How does an antibody hold a loop that mixes a greasy leucine and proline with a lysine, a histidine and two glycines? It has to cover the hydrocarbon while finding partners for a charge and for bare backbone. That was the problem posed by our target, a glyoxalase/bleomycin resistance protein/dioxygenase from Exiguobacterium, or possibly one domain of it.

The target sequence: MKQIHHLCIQTTDYTASKTFYEHLGFELVQESPDFHSRAFNSWLKLGDFYIELQTNKVDETLTSYTKHTAGPVHFALYVDDLQAEVARLEQLGIPFLPKHGGNIYFVVDGHLSKLKAPEGTIIELRDTWTIKE

The starting antibody Fv, numbered sequentially along each chain: VH: EVQLQESGPSLVKPSQTLSLTCSVTGDSKVADYISWIRKFPGNKLEYMGYILYDGESDYHPSLKSRISITRDTSKNQHYLQLSSVTTEDTATYYCANMVKDYWGEGTLVTVSA VL: DIVLTQSPATLSVTPGDSVSLSCRASQSIETYLHWYQQKSHESPRLLIKYVKQLLSGIPSRFSGSGSGTDFTLSINSVETEDFGMYFCQQAYPAPVTFGGGTKLEIK

A model of the two together, with the target as the first chain:
């Protein structure tokens, strides 16, 4: 059996990124300062999924993340009450990437919302779990 | 303080291109999502289209053949161009961020010979 | 395109009256309906989003209800500052459309 375990996310603003993922419901389960030439390496958990959040190595410079970079574009969280979750995140000042008429928009058979993390990661919120074949 | 301001000519002749500028001051994040809306005589509102932070735009299907919405990120300015205007394009034109509920004051454009 | 039909076109009332404004969608938009107010010589102002969510600073005399195709904006005890135009708006699905508006005026 295989199972998705985690994503690794690098940031240059650790506190901002950590707070962002905590606002999404991730819980900090391990924080390691001064980890292998990084100021921080941390693990955050939501359900059975982990994020490994790390700063860049002290001798490395990160380039900005954009959606025009080949590779991962976003990851998604399922939410059962998208309007309530979006309203809650709006009150927290979380940056959204709106489309059409707002922060929630219809795509095919469901609704989406997209967030921009401090390090540039795009997170999709969705109210539809099943992908129709 | 966040401010959106429309500017451009108030009188345009039929068949010409209507060109308007939206200037955003106070918060550059407001400029990351700008819509254009117009209000006709008789208080009817029409959504014209939007442009995003990355330059992606989308237009109302009835206007798609003659509308262009663009932006200059270095100036926090957005531009509306509407070609081949007729007197039916006479309206008050607004730029807005409809998510954050920031609207310009609107500018009346009259299309007349 | 989703057509939003507002009724009545004009509603004449005395301050203190309670009123209801109707918005009907040409197909179900679930609860993805918003309400705007526009007073004379002003820009539109968002009052309510997603049928029932009052924006900060909007008086509690405003409320919204409905789902599917039938929606209502209610104003309990109209005040003189409430006169003007009211528009419903949706973006589910695109393109964004507005209702034709209801003019709330003093009797």
């Amino acid at each position: 059996m295989k199972q998705i375990h985690h994503l690794c996310i690098q940031t240059t603003d650790y506190t901002a990124s950590k707070t962002f993922y905590e606002h999404l419901g991730f819980e900090l389960v391990q924080e390691s300062p001064d980890f292998h030439s990084r100021a921080f390496n941390s693990w955050l958990k939501l359900g059975d999924f982990y994020i490994e959040l790390q700063t860049n190595k002290v001798d490395e410079t990160l380039t900005s993340y954009t959606k025009h970079t080949a590779g991962p574009v976003h990851f998604a969280l399922y939410v059962d009450d998208l309007q309530a979750e979006v309203a809650r995140l709006e009150q927290l000042g979380i940056p959204f990437l709106p489309k059409h008429g707002g922060n929630i928009y219809f795509v095919v058979d469901g609704h989406l919302s997209k967030l921009k993390a401090p390090e540039g990661t795009i997170i999709e919120l969705r109210d539809t779990w099943t992908i129709k074949e | 303080e966040v401010q959106l301001q429309e500017s451009g000519p108030s009188l345009v002749k039929p068949s010409q291109t209507l060109s308007l500028t939206c200037s955003v001051t106070g918060d550059s994040k407001v400029a990351d999502y700008i819509s254009w809306i117009r209000k006709f005589p008789g208080n009817k509102l029409e959504y014209m289209g939007y442009i995003l932070y990355d330059g992606e735009s989308d237009y109302h299907p009835s206007l798609k053949s003659r509308i262009s919405i663009t932006r200059d990120t270095s100036k926090n300015q957005h531009y509306l161009q509407l070609s081949s205007v007729t007197t039916e394009d006479t309206a008050t034109y607004y730029c807005a961020n409809m998510v954050k509920d920031y609207w310009g004051e609107g500018t009346l454009v009259t299309v007349s010979a | 395109d989703i057509v939003l039909t507002q009724s009545p076109a004009t509603l004449s009332v005395t301050p203190g009256d309670s009123v209801s404004l109707s918005c009907r969608a040409s197909q179900s938009i679930e609860t993805y309906l918003h309400w705007y107010q526009q007073k004379s010589h002003e820009s539109p102002r968002l009052l309510i989003k997603y049928v029932k969510q009052l924006l900060s600073g909007i008086p509690s005399r405003f409320s919204g209800s409905g789902s599917g195709t039938d929606f209502t904006l209610s104003i309990n005890s109209v005040e003189t500052e409430d006169f003007g135009m009211y528009f419903c708006q949706q973006a589910y699905p695109a393109p964004v459309t507005f209702g034709g508006g209801t003019k709330l005026e003093i009797k």

Every structure and outcome here was computed, with binding judged from models of the complex and never measured. The heavy chain mostly faced the target's L97–N103 loop and K67, while the light chain reached Q83, E90, I104, F106 and H111. Each mutant was compared with its parent, the best design up to that point.

We began with light Y32F. The tyrosine lay against target Q83, I104 and H111, and hydrogen-bonded to H111. With the mutation introduced, predicted affinity fell. Phenylalanine still touched I104 and H111 but lost Q83 and the hydrogen bond, and light Y92 slipped off H111. Light E30 bonded to H111 instead, apparently too little to replace the hydroxyl.

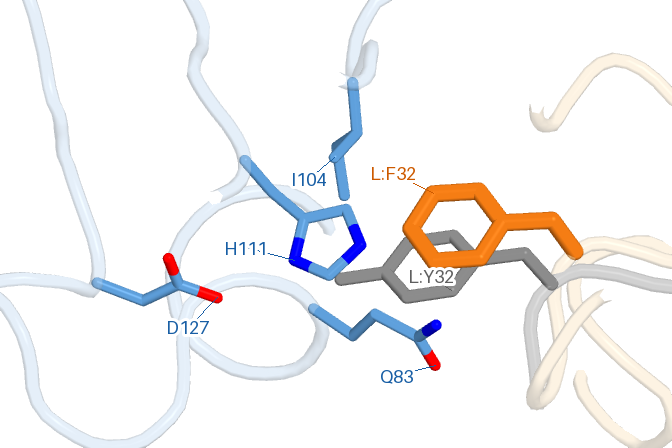
Light Y32F is shown with target Q83, I104, H111 and D127, the old side chain gray, the new one orange and the target blue. The close-ups each come from a single predicted structure, whose polar contacts are dashed; only those that persist from model to model count as bonds in the text.

Heavy Y50F/light Y50T changed two tyrosines. The heavy one rested on target K99 and H100 and bonded to the H100 backbone; the light one covered Q83 and I104. The pair seemed to diminish modelled affinity sharply. Neither replacement could be placed reliably, so we could not divide the blame.

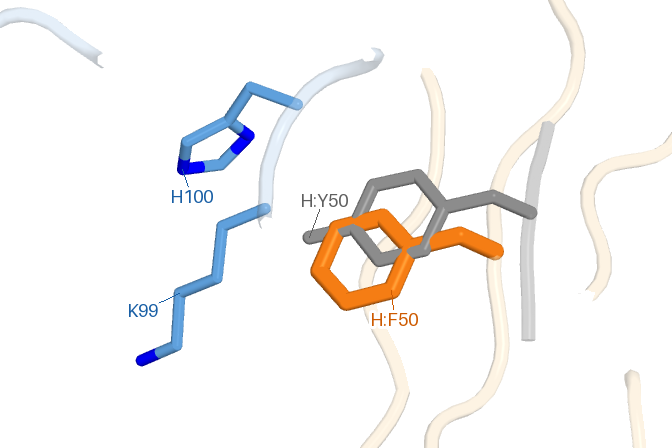
Heavy Y50F is shown with target K99 and H100.

In light P93R/V96L, the proline had only grazed target F106, and the valine H100 and G101. The binding prediction was a large gain, and this mutant became the parent. R93 now lay against F106, L96 met G101, and the light Y92 backbone bonded to H111. Longer side chains plausibly filled gaps, though neither mutation was tested alone.

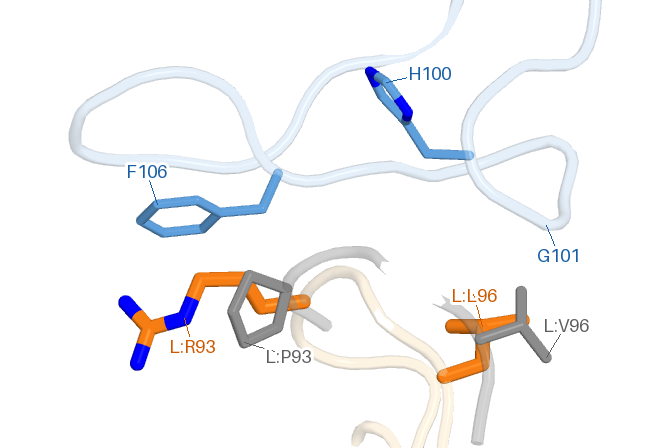
Light P93R and V96L are shown with target H100, G101 and F106.

Light Y32R replaced the ring lying across target Q83, I104 and H111. With arginine there, computed affinity dropped steeply. It made a hydrogen bond to Q83 and a salt bridge to D127, but gave up the packing, which suggested that new polar links could not pay for uncovering this patch.

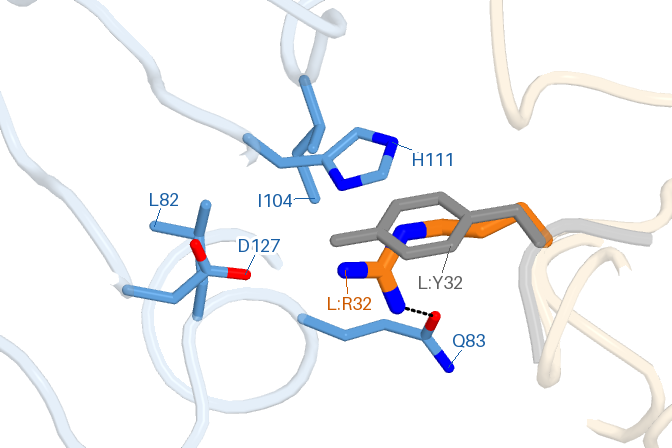
Light Y32R is shown with target L82, Q83, I104, H111 and D127.

Light Y32S put a small alcohol in place of that same ring. It appeared to weaken predicted binding greatly. The model gave no trustworthy placement for serine, which was probably too short to span the patch.

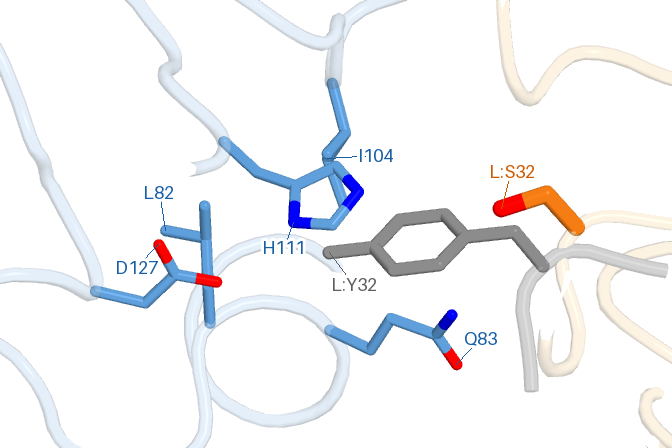
Light Y32S is shown with target L82, Q83, I104, H111 and D127.

Heavy L52D changed a leucine that merely brushed target P98. The computed verdict was a gain, and the mutation was carried forward. Aspartate formed a salt bridge with K99, and heavy D54 settled against K67. Beside two target lysines, an acid likely offered more than an underused hydrophobe.

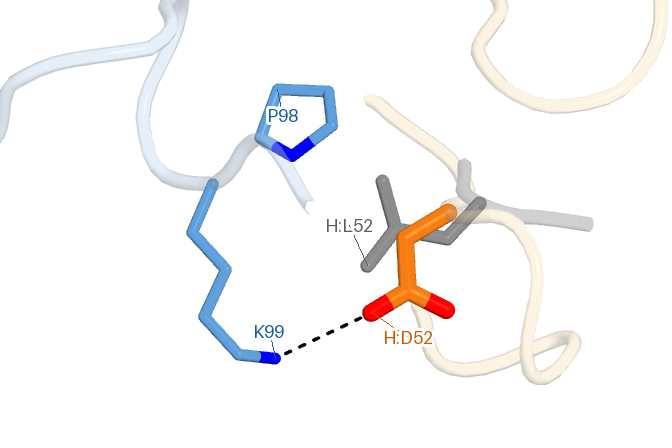
Heavy L52D is shown with target P98 and K99.

Heavy Y53F took the hydroxyl off a ring resting on target L97. Predicted affinity held steady, and we kept the parent. Phenylalanine made the same contact, so the hydroxyl was probably dispensable here.

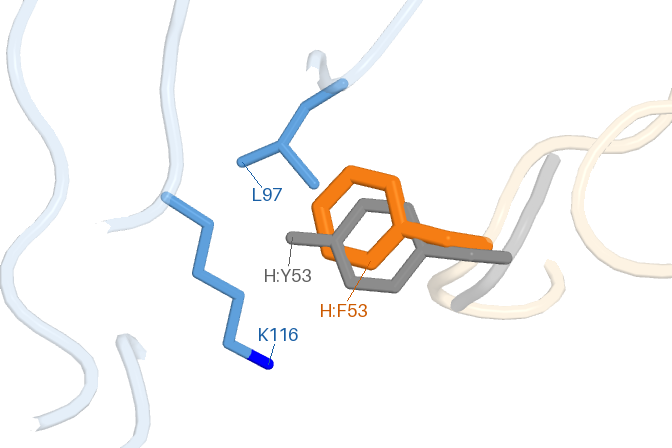
Heavy Y53F is shown with target L97 and K116.

Light Y92L altered a residue that leaned on target H111 and bonded to it through the backbone. The mutation seemed to cut modelled affinity severely. Leucine still touched H111, but the hydrogen bond vanished. Perhaps a flat ring was needed to seat this stretch of backbone.

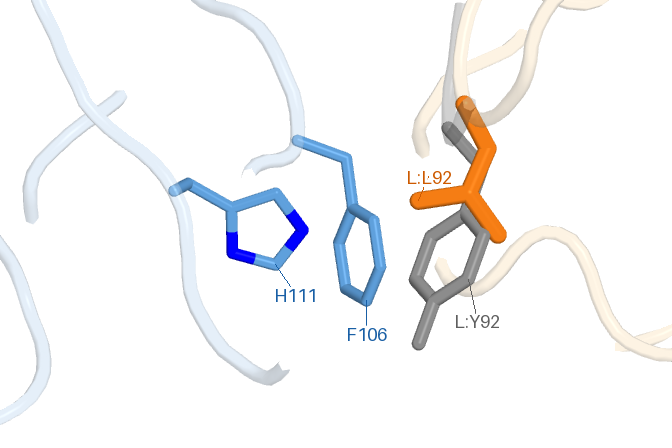
Light Y92L is shown with target F106 and H111.

Light Y50Q/Y92F replaced the tyrosine over target Q83 and I104 together with the one on H111. The binding prediction was a loss. F92 preserved both the packing and the backbone bond, whereas Q50 kept Q83 but let go of I104. That pointed toward light position 50, without isolating it.

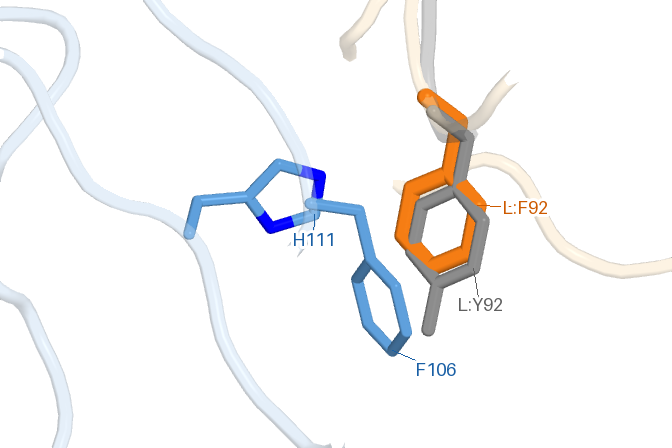
Light Y92F is shown with target F106 and H111.

Heavy S35D changed a serine with no consistent target contact. With aspartate introduced, computed affinity rose, and this mutant became the parent. D35 hardly reached G101, but its neighbours shifted. Heavy Y33 gained contact with K99 and a bond to the H100 backbone, and heavy D58 traded its H100 hydrogen bond for packing. Meanwhile heavy Y50 lost its bond to the H100 backbone and heavy V99 left N103. Any benefit was presumably indirect.

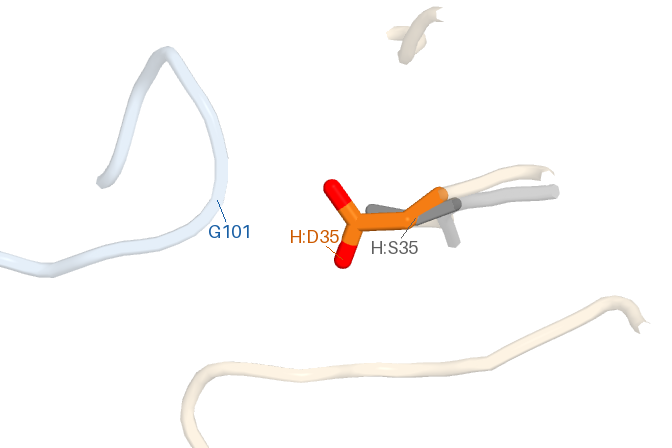
Heavy S35D is shown with target G101.

Light L96H replaced a leucine that by now sat against target H100. It seemed to leave predicted affinity intact, and was not kept. Histidine held that contact and bonded to the H100 backbone, heavy D35 bonded to the G101 backbone, and heavy Y47 met both residues, while heavy D58 lost H100. The cost of burying polar groups may have offset the new bonds.

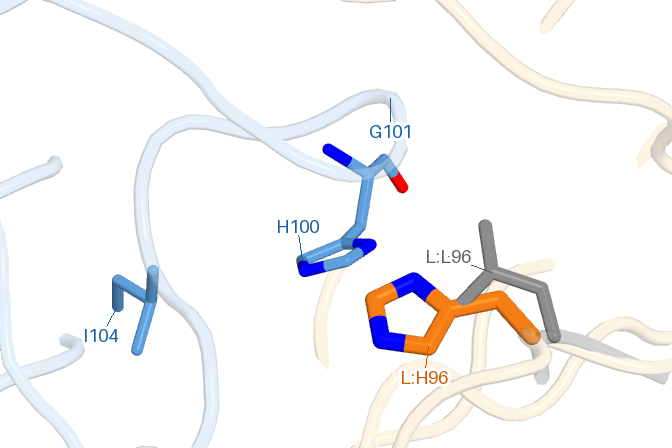
Light L96H is shown with target H100, G101 and I104.

Heavy D54Y exchanged an acid lying against target K67 for a ring. The modelled result was essentially no change, so the parent stood. Tyrosine touched both K67 and L97, suggesting a tolerant position where extra contact bought little.

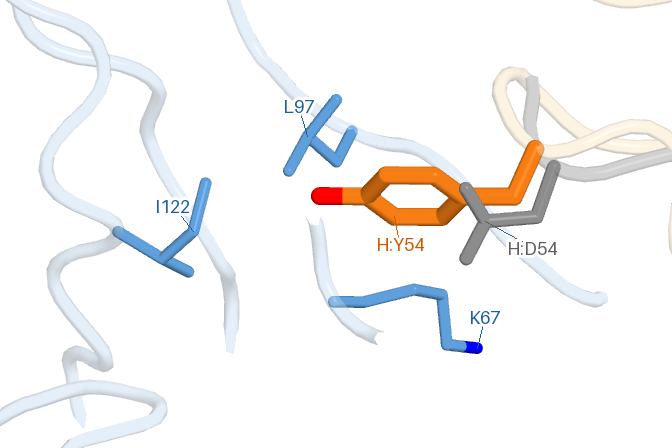
Heavy D54Y is shown with target K67, L97 and I122.

Heavy Y50R replaced the ring on target K99 and H100. With arginine in place, predicted affinity plunged. It touched the same residues, and nearby heavy-chain acids gained contacts, but heavy Y33 lost its bond to the H100 backbone and light L96 lost H100. A positive charge beside K99 may have unsettled the fit around the loop.

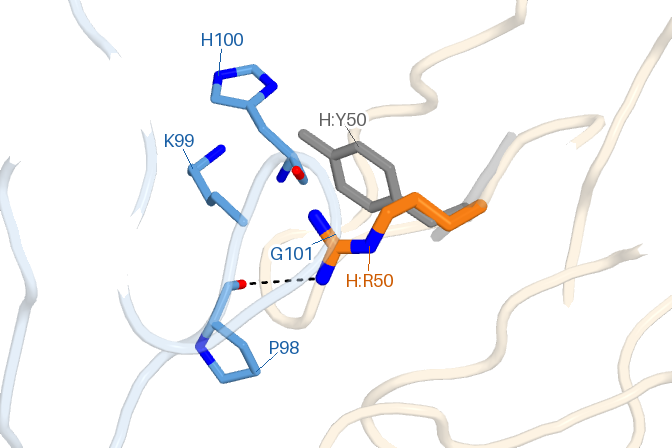
Heavy Y50R is shown with target P98, K99, H100 and G101.

Heavy V99Y/light Y32S changed the valine on target P98 and G102 along with the tyrosine on Q83, I104 and H111. The pair seemed to diminish computed affinity greatly. Y99 bonded to E90 and touched G102 and N103 but left P98, S32 kept only a bond to Q83, and heavy Y33 lost its H100 backbone bond. Since Y32S had already fared very badly alone, we could not judge V99Y.

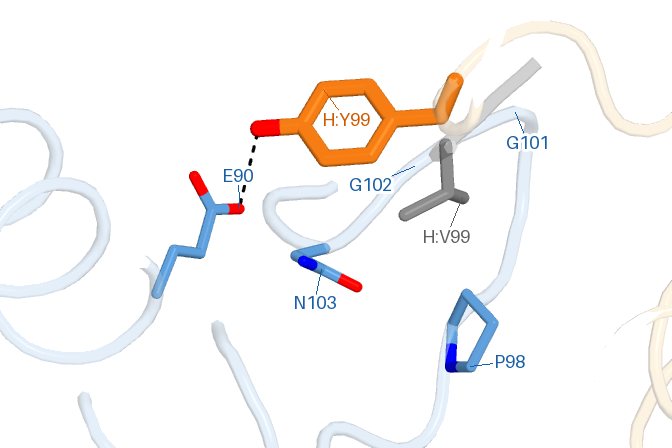
Heavy V99Y is shown with target E90, P98, G101, G102 and N103.

The best design therefore carried heavy S35D/L52D and light P93R/V96L. It was predicted to bind far better than the start, with a confidently modelled interface.

Its sequence: VH: EVQLQESGPSLVKPSQTLSLTCSVTGDSKVADYIDWIRKFPGNKLEYMGYIDYDGESDYHPSLKSRISITRDTSKNQHYLQLSSVTTEDTATYYCANMVKDYWGEGTLVTVSA VL: DIVLTQSPATLSVTPGDSVSLSCRASQSIETYLHWYQQKSHESPRLLIKYVKQLLSGIPSRFSGSGSGTDFTLSINSVETEDFGMYFCQQAYRAPLTFGGGTKLEIK

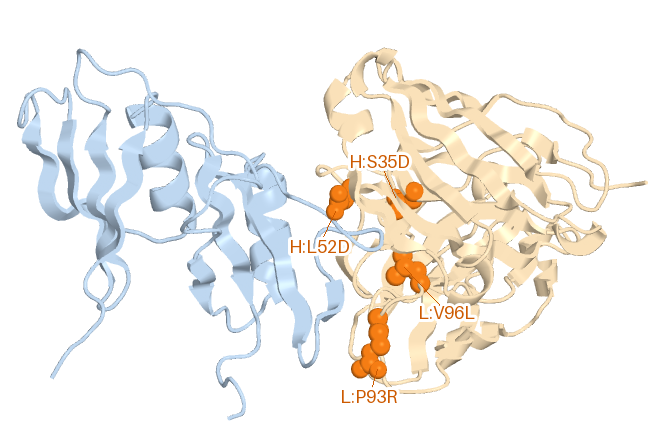
The final complex is shown with the target pale blue, the binder pale orange and the mutated side chains as orange spheres.

So what did this target want? On the light chain, the predictions favored tyrosine at 32 over target Q83, I104 and H111, an aromatic ring at 92 on H111, and probably a ring at 50 over I104. They also favored arginine at 93 paired with leucine at 96, reaching F106 and H100, with histidine an equal alternative at 96.

On the heavy chain, they favored aspartate at 52 facing target K99, aspartate at 35 near G101, and tyrosine at 50 on K99 and H100, while 53 and 54 allowed some latitude. Heavy Y33 on the loop backbone and the salt bridges from heavy E56 to K67 and light K49 to E90 also carried the modelled interface, though none of them was varied. What the predictions disfavored was giving up the rings at light 32, light 92 or heavy 50, even in exchange for new polar contacts.